Editing a nanobody against a polyketide cyclase family protein

The target was a polyketide cyclase/dehydrase/lipid transport protein from Actinocrispum wychmicini, or possibly one domain of it.

Target sequence: MARVTTSRRFATSPEDMWKRIGGFGSLHEWHPAVTSTAVTASGQGRELVTTDGGRIVETLLDNGPSHYSYRIDQSALPFATLVSTLRVLSDLGGCVVEWDAEFEPLGVSATDAANSARQFLQTGLDALQ

Starting nanobody: EVQLQASGGGLVQPGGSLRLSCAASGITYGFFMYSWYRQAPGKQREVVATIILGVITDYQDSVEGRFTISRDMAKNTVYLQMNSLKPEDTAVYFCNALGNDEGPSRYWGQGTQVTVSS

Backbone model:
């Protein structure tokens, strides 16, 4: 089991940041590698289409006023399992967005899987603001 | 059968440019990650550039600013634009793809020779 954590500080209030990124159906609105997001009728699943035409199916595991966690159920990515949490934390004068993933590599080295996960998460954080 | 075909190598003078292509065939879906590797004589194969999901790029420090990886989704082809070539860039270049379509698989193309020499 491996883990990556990314974070970025912003001048935006935690409440305003969570309005931008906290919707389970909003990922395509801010992540440059995601073209669309479709949430299931129950609200507990989402299907992402990525810029390469790929498909990722995920289940919401937990959510609150400033975080949500999810699991990848189906994807072409190199993970046997992946659980991830997006959260916004208060910070003096603004906020910190943290995005982490815990995963088991599939068919690749742990280093390659970790680099893939880190780059996906960091690219999303870098595209905010 | 999945095949990756690299092409576009050749002999070029220092400061010149080449564009390598890697065409993928035998698949219904693309791959989520493509990489260019190179291997100089007597050296280990090393990663030069990577593109993930068609938009997320990463480069070896020695080529950043000179090489650009890109992907044409319609042609299912990945390119490496190599500018400001140096003798140190002389190597066999290979493309590599990573997918999880029927289980995780890494696929290698045949190499294409790039020679930078006056």
């Amino acid at each position: 089991m491996a883990r990556v954590t990314t974070s970025r500080r912003f001048a935006t209030s935690p409440e305003d940041m969570w309005k931008r990124i906290g919707g389970f159906g909003s990922l395509h609105e801010w992540h440059p590698a995601v073209t669309s997001t479709a949430v299931t009728a129950s609200g507990q699943g989402r299907e992402l289409v990525t810029t390469d035409g790929g498909r990722i199916v995920e289940t919401l595991l937990d959510n609150g006023p400033s975080h949500y966690s999810y699991r990848i159920d189906q994807s072409a990515l190199p993970f046997a399992t992946l659980v991830s949490t997006l959260r916004v934390l208060s910070d003096l004068g603004g906020c910190v967005v943290e995005w982490d993933a815990e995963f088991e590599p599939l068919g690749v080295s742990a280093t390659d899987a970790a680099n893939s996960a880190r780059q996906f998460l960091q690219t999303g954080l870098d595209a905010l603001q | 059968e999945v095949q990756l075909q690299a092409s576009g190598g050749g002999l070029v003078q220092p400061g010149g440019s080449l564009r390598l292509s890697c065409a993928a065939s035998g698949i219904t879906y693309g791959f989520f990650m493509y990489s260019w590797y190179r291997q100089a004589p007597g050296k280990q194969r090393e990663v030069v550039a990577t593109i993930i999901l068609g938009v997320i790029t990463d480069y070896q420090d020695s080529v950043e600013g000179r090489f650009t990886i890109s992907r044409d989704m319609a042609k299912n082809t990945v390119y490496l634009q190599m500018n400001s070539l140096k003798p140190e860039d002389t190597a066999v270049y290979f493309c590599n793809a990573l997918g999880n379509d029927e289980g995780p698989s890494r696929y290698w193309g045949q190499g294409t020779q790039v020679t930078v020499s006056s």

The site on the target combined a helical stretch from Asp112 to Thr123 with loops and short strand segments around Ala33, Asp52, Leu77 and Gly107. Residues are numbered sequentially along each chain, without an antibody numbering scheme. All structures and binding outcomes were computed, not measured.

Every edit fell in one of the nanobody's three binding loops, CDR1 to CDR3. Each trial was compared with the parent sequence, meaning the best design up to that point. The starting nanobody had no reliably predicted position on the target.

Trial 1. The variant with Phe31Pro in CDR1 and Asp101Leu in CDR3 was predicted to perform on par with the parent sequence. Binder Leu101, replacing a charged residue, rested against target Ala76, while binder Pro31 only grazed target Asp52. The nonpolar pairing brought no net gain, and neither edit was kept.

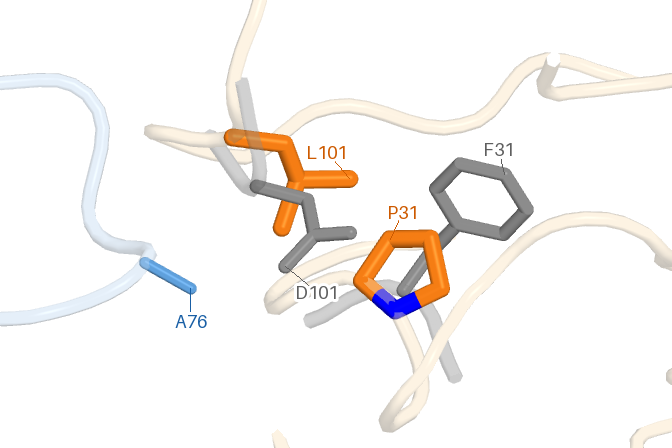
Asp101Leu and Phe31Pro are shown with target Ala76, with old side chains in gray, new ones in orange and target residues in blue. Here and below, any dashes link polar atoms that lie close in one sampled model; the text goes by what most predictions agree on, which may be fewer bonds.

Trial 2. Ile56Asn in CDR2 was detrimental to predicted binding. It exchanged a branched hydrocarbon for a polar amide, but neither version could be placed reliably, so no contact explained the loss. The edit was dropped.

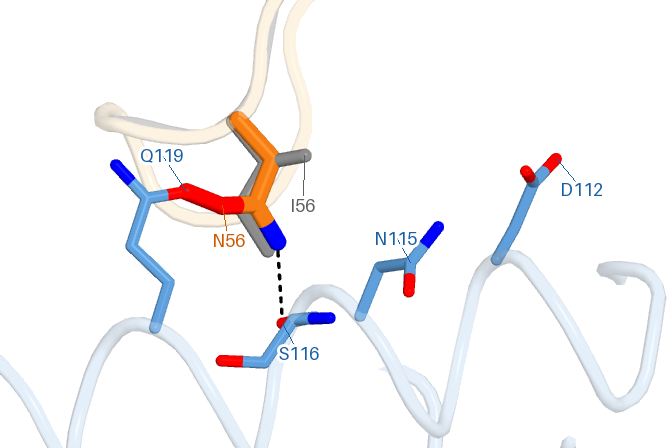
Ile56Asn is shown with target Asp112, Asn115, Ser116 and Gln119, with the old binder laid onto the new pose.

Trial 3. With Gly103Pro in CDR3, modelled binding appeared diminished. Proline restricts a backbone that glycine leaves flexible, which may have mattered, although the binding geometry remained uncertain. Glycine stayed.

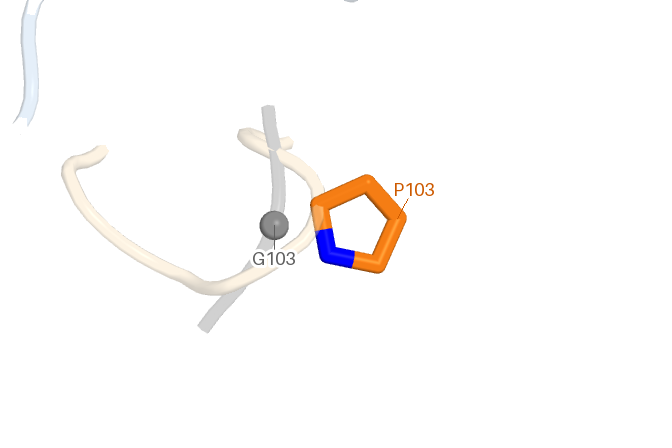
Gly103Pro is shown with no target residue near enough to draw.

Trial 4. Predicted affinity following Val55Phe and Asp58Leu in CDR2, with Asn100Leu and Arg106Trp in CDR3, turned out lower. Both loops became more hydrophobic without settling into a defined complex. No single edit could be blamed, and all were discarded.

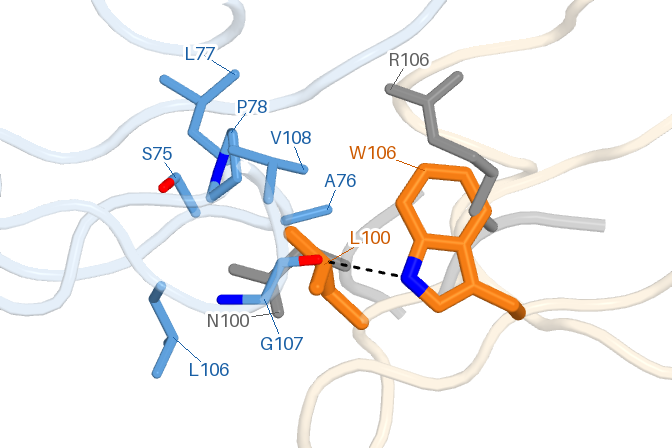
Asn100Leu and Arg106Trp are shown with target Ser75 to Pro78 and Leu106 to Val108.

Trial 5. The variant with Ile52Asp, Val55Phe and Ile56Leu in CDR2 and Asn100Leu in CDR3 was predicted to perform worse than the parent sequence. This mix of a new charge and nonpolar replacements gave no trustworthy contacts to interpret, so the starting design remained in place.

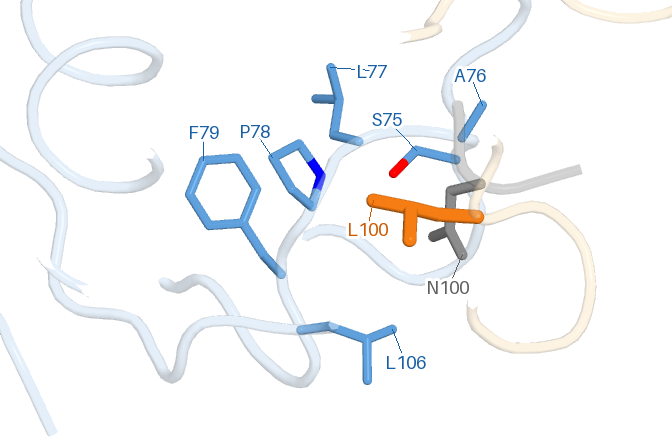
Asn100Leu is shown with target Ser75 to Phe79 and Leu106.

Trial 6. Together, Gly30Asn in CDR1, Ile52Phe and Val55Ile in CDR2, and Pro104Gly in CDR3 were highly beneficial to predicted binding. A well-defined complex emerged in which binder Phe52 lay against target Leu77, Ser116, Gln119 and Phe120, and binder Ile55 met target Ala33. Binder Asn30 brushed target Asp52 to Gly54 and Ala76, while binder Gly104 skimmed target Gly107 and Val108. An aromatic ring bridging loop and helix was a plausible anchor, but the gain belonged to the set. All four edits entered the parent sequence.

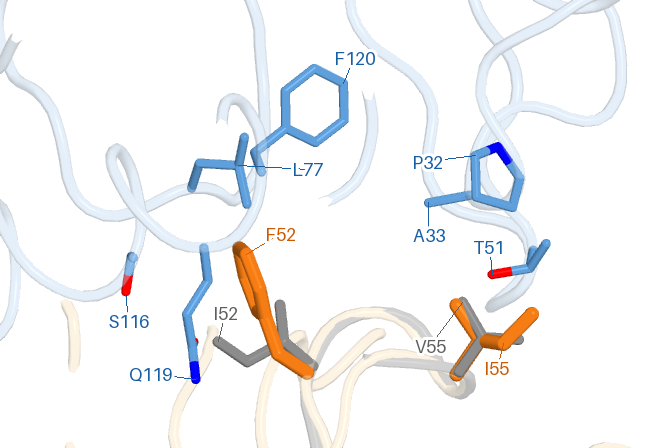
Ile52Phe and Val55Ile are shown with target residues including Ala33, Leu77, Ser116, Gln119 and Phe120.

Trial 7. In the presence of Phe52Tyr in CDR2 and Leu98Glu in CDR3, modelled binding appeared diminished. Binder Tyr52 kept the ring's other partners but lost target Phe120. Binder Leu98 had leaned on target Val108, whereas glutamate put a negative charge near target Asp112, suggesting repulsion. Either edit could have been responsible, and both were rejected despite a new contact between binder Asn100 and target Ala76.

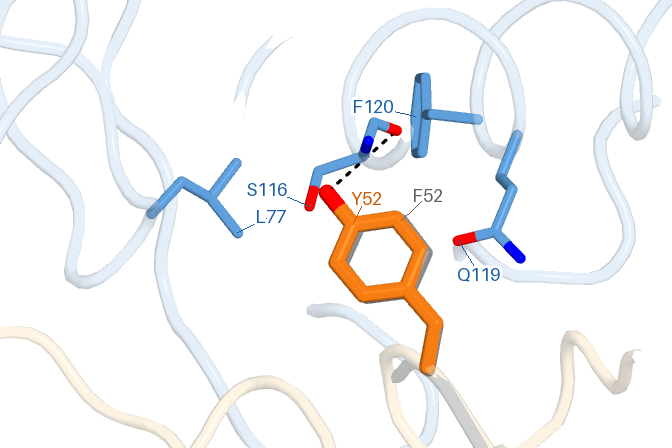
Phe52Tyr is shown with target Leu77, Ser116, Gln119 and Phe120.

Trial 8. Computed affinity following Ile56Leu in CDR2 turned out far lower. The isoleucine had touched target Ala33, Gln119 and Thr123. Leucine lost the alanine but added a backbone hydrogen bond to target Gln119, and binder Asn100 again reached target Ala76. Moving the side chain's branch point may have spoiled the fit, though these contacts hardly explained so large a drop. Isoleucine was retained.

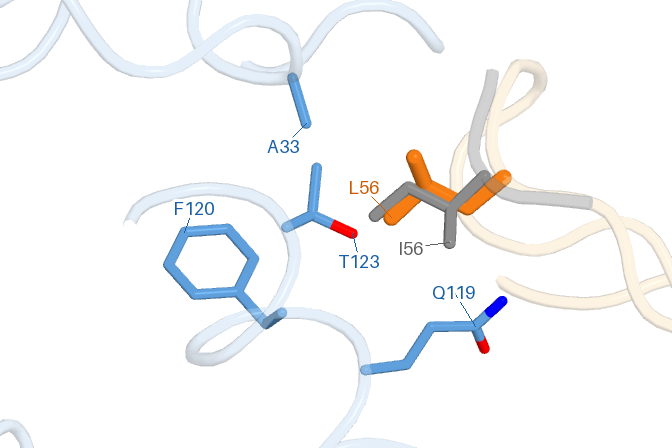
Ile56Leu is shown with target Ala33, Gln119, Phe120 and Thr123.

Trial 9. The Phe52Lys variant in CDR2 was predicted to perform far worse than the parent sequence. With the ring gone from beside target Leu77 and Phe120, the nanobody could no longer be placed with confidence. A flexible, charged chain probably suited this partly nonpolar patch poorly, and the edit was discarded.

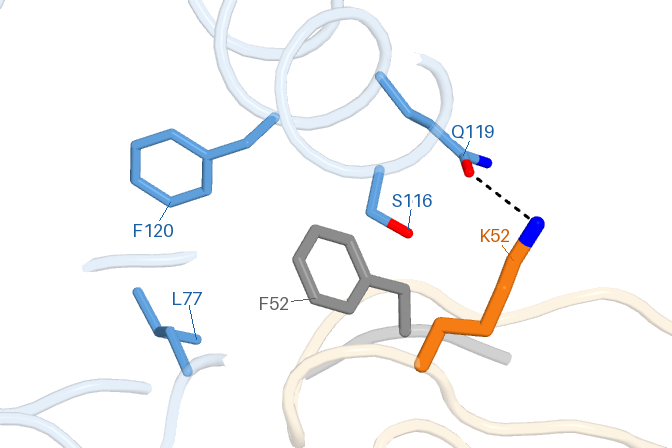
Phe52Lys is shown with target Leu77, Ser116, Gln119 and Phe120.

Trial 10. Phe32Tyr in CDR1, combined with Phe52Asp, Ile55Tyr and Ile56Phe in CDR2, was severely detrimental to predicted binding. Binder Phe32 had covered target Leu77 and Pro78, and the CDR2 residues had spanned target Ala33, Leu77 and the helix. The variant had no dependable pose and was dropped. A charge at binder position 52 was a reasonable suspect after the lysine result, but the four effects could not be separated.

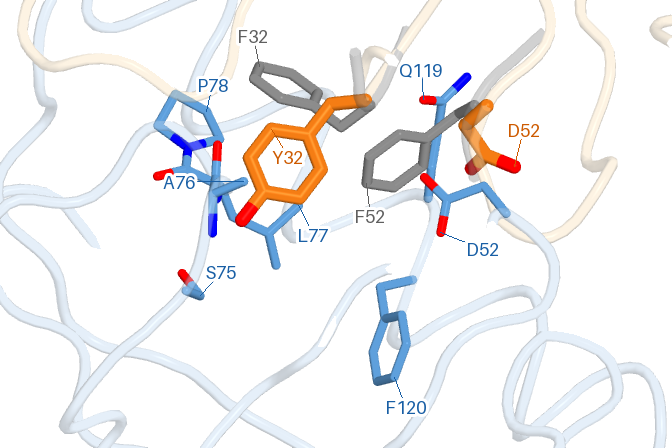
Phe32Tyr and Phe52Asp are shown with target residues including Asp52, Leu77, Pro78 and Phe120, with the variant laid onto the earlier design's pose.

Trial 11. With Phe31Leu in CDR1 and Gly104Thr in CDR3, modelled binding appeared enhanced. Binder position 31 made only glancing contact with target Asp52 before and after. Binder Thr104, however, packed against target Gly107 and Val108 and formed a hydrogen bond to the backbone of target Leu106, where glycine had offered little. Binder Asn100 also gained contact with target Ala76. Threonine looked the likelier contributor, though this trial did not isolate it, and both edits were carried forward.

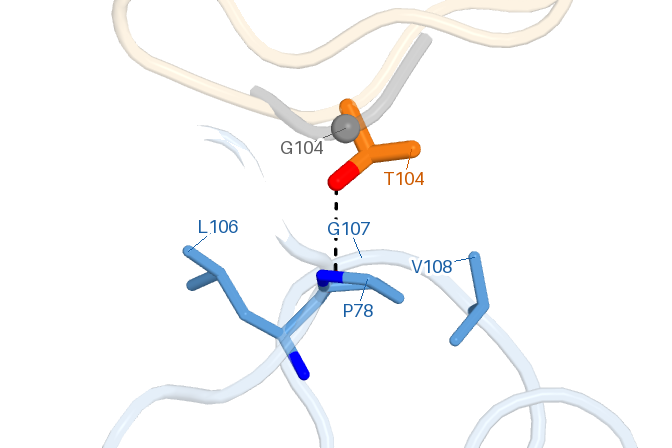
Gly104Thr is shown with target Pro78, Leu106, Gly107 and Val108.

Trial 12. Predicted affinity following Phe32Trp in CDR1 and Ile56Leu in CDR2 turned out far lower. Binder Trp32 preserved the packing on target Ala76, Leu77 and Pro78 and added a hydrogen bond to that alanine's backbone. Binder Leu56 kept isoleucine's partners, adding target Phe120 and a backbone hydrogen bond to target Gln119. These richer contacts did not explain the outcome, and the pair was rejected. Leucine had already been costly alone, but here it still reached target Ala33, so losing that contact could not account for both results.

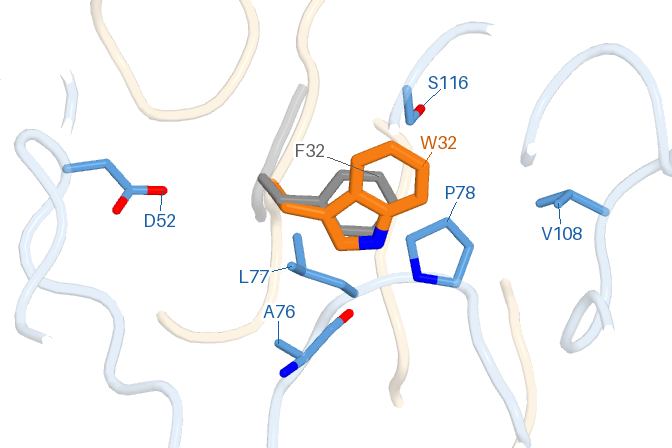
Phe32Trp is shown with target residues including Ala76, Leu77 and Pro78.

Trial 13. The variant with Ile56Ser and Asp58Asn, both in CDR2, was predicted to perform far worse than the parent sequence. Binder Ile56 had sat against target Ala33, Gln119 and Thr123, whereas binder Asp58 had scarcely reached the glutamine. The complex became uncertain, perhaps because small, polar serine could not replace isoleucine's nonpolar surface. Neither edit was tested alone, and neither was kept.

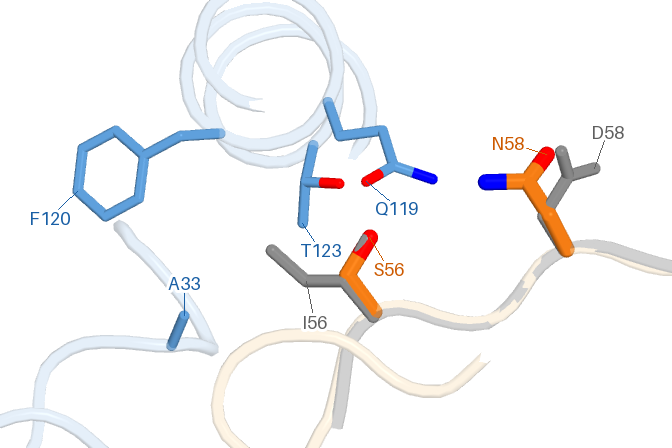
Ile56Ser and Asp58Asn are shown with target Ala33, Gln119, Phe120 and Thr123, with the variant laid onto the earlier design's pose.

Trial 14. Phe32Tyr alone, in CDR1, was beneficial to predicted binding and joined the parent sequence. Tyrosine lay against target Ala76, Leu77 and Pro78 just as phenylalanine had, while binder Ile56 lost contact with target Ala33. The hydroxyl may have suited a partly exposed position, but the contacts showed no clear cause. The same edit had been present in trial 10, illustrating how a losing combination can conceal a useful change.

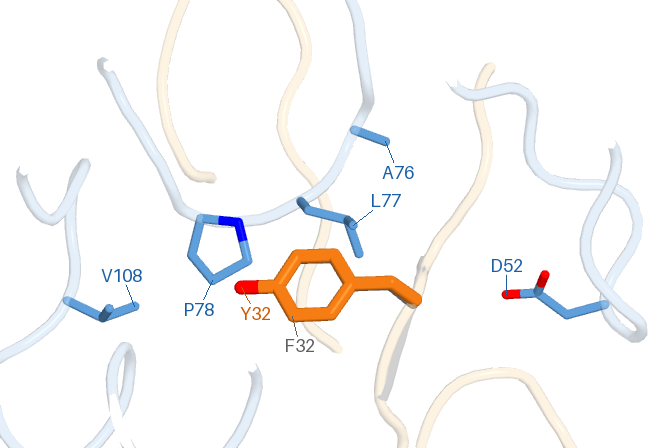
Phe32Tyr is shown with target Asp52, Ala76, Leu77, Pro78 and Val108.

Trial 15. In the presence of Phe52Leu in CDR2 and Asn100Phe in CDR3, modelled binding appeared greatly diminished. Binder Leu52 retained target Ser116 but no longer reached Leu77 or Gln119. Binder Phe100 kept target Ala76 and gained Leu106, but gave up asparagine's hydrogen bond to the backbone of target Leu77. Elsewhere, binder Ile56 regained target Ala33 and binder Asn30 lost target Gly54. The smaller side chain at binder position 52, the missing hydrogen bond or both may have been responsible, and the edits were dropped.

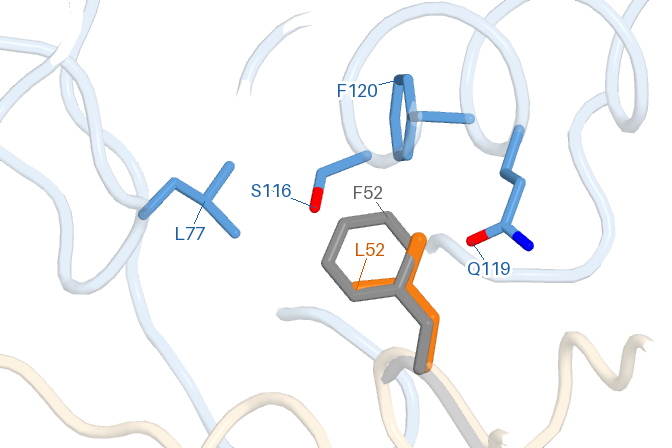
Phe52Leu is shown with target Leu77, Ser116, Gln119 and Phe120.

Trial 16. Computed affinity following Tyr32Val in CDR1 and Leu53Gln in CDR2 turned out far lower. Binder Tyr32 had covered target Ala76 to Pro78. Binder Leu53 had nestled among target Thr50, Asp52 and Phe120, with backbone hydrogen bonds to target Thr51 and Asp52. Shrinking one side chain and making the other polar may have disturbed both patches. No reliable pose remained, and the parent sequence stood.

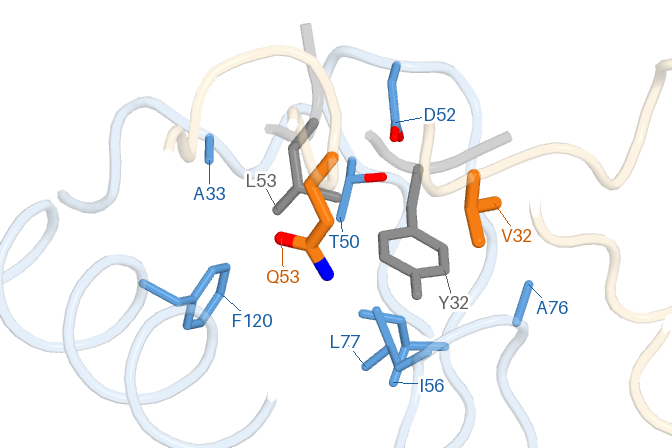
Leu53Gln and Tyr32Val are shown with target residues including Thr50, Asp52, Ala76, Leu77 and Phe120.

Trial 17. The Thr104Gly variant in CDR3 was predicted to perform worse than the parent sequence. Glycine lost the hydrogen bond to the backbone of target Leu106 and only brushed target Gly107. Further away, binder Asn30 lost its hydrogen bond to target Asp52 and its packing on Gly54, and binder Tyr32 lost target Ala76. This reversal isolated the value of threonine, which may have steadied the wider interface and was retained.

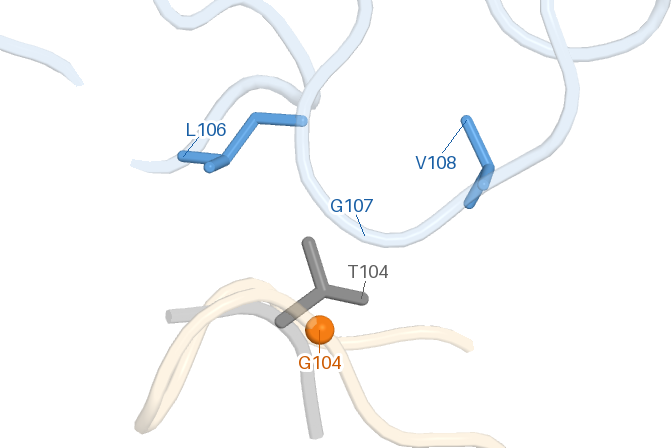
Thr104Gly is shown with target Leu106, Gly107 and Val108.

Trial 18. Tyr32Trp in CDR1 with Thr104Ser in CDR3 was detrimental to predicted binding. Tryptophan kept tyrosine's packing and added a hydrogen bond to the backbone of target Ala76. Serine still touched target Gly107 but lost the bond to target Leu106, perhaps because threonine's methyl group had helped orient the hydroxyl. Binder Asn30 lost target Asp52 and Gly54, while binder Ile56 regained target Ala33 and binder Arg106 formed a salt bridge with target Asp112. The cost could not be assigned to either edit, and both were discarded.

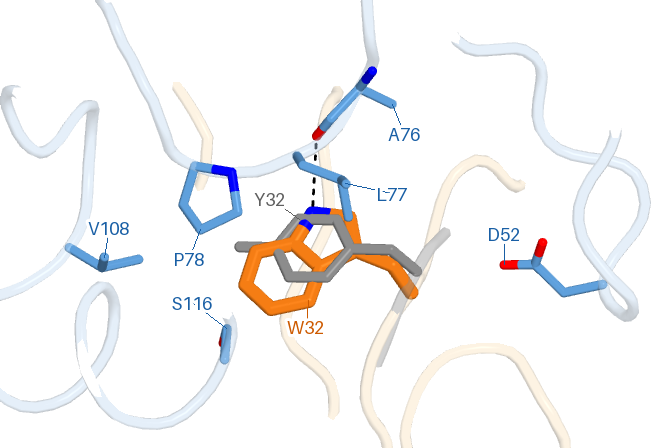
Tyr32Trp is shown with target residues including Ala76, Leu77 and Pro78.

The best design overall came from trial 14. Relative to the start it carried Gly30Asn, Phe31Leu, Phe32Tyr, Ile52Phe, Val55Ile and Pro104Thr, and it had a confidently modelled interface with far better predicted binding.

Final nanobody: EVQLQASGGGLVQPGGSLRLSCAASGITYNLYMYSWYRQAPGKQREVVATIFLGIITDYQDSVEGRFTISRDMAKNTVYLQMNSLKPEDTAVYFCNALGNDEGTSRYWGQGTQVTVSS

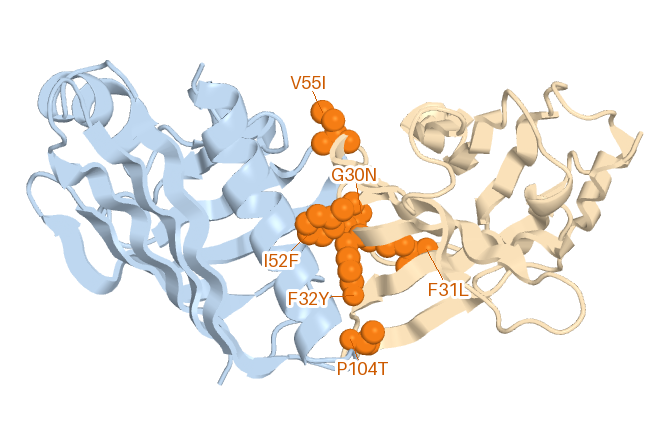
The whole final complex is shown with the target in pale blue, the binder in pale orange and the side chains that differ from the start as orange spheres.

Against this target, the predictions favored a nonpolar CDR2 of a particular shape. Binder Phe52 bridged target Leu77 and the helix, binder Leu53 lay among target Thr50, Asp52 and Phe120, binder Ile55 met target Ala33, and binder Ile56 rested on target Gln119 and Thr123. Single edits supported phenylalanine at 52 and isoleucine at 56, while the case for the other two rested on contacts and combined edits. In CDR1, tyrosine was the preferred ring at binder position 32, over target Ala76 to Pro78.

Around that core, the predictions favored small polar side chains that formed hydrogen bonds: binder Thr104 to the backbone of target Leu106 and, with less direct evidence, binder Asn100 to the backbone of target Leu77 and binder Asn30 to target Asp52. They disfavored charge at binder position 52, even the conservative leucine at 56, and glycine in place of threonine at 104. Combinations that shrank the binder's rings at 32 or 52, put tryptophan at 32 or placed an acid near target Asp112 also fared poorly, and extra contacts alone were no assurance of better predicted binding.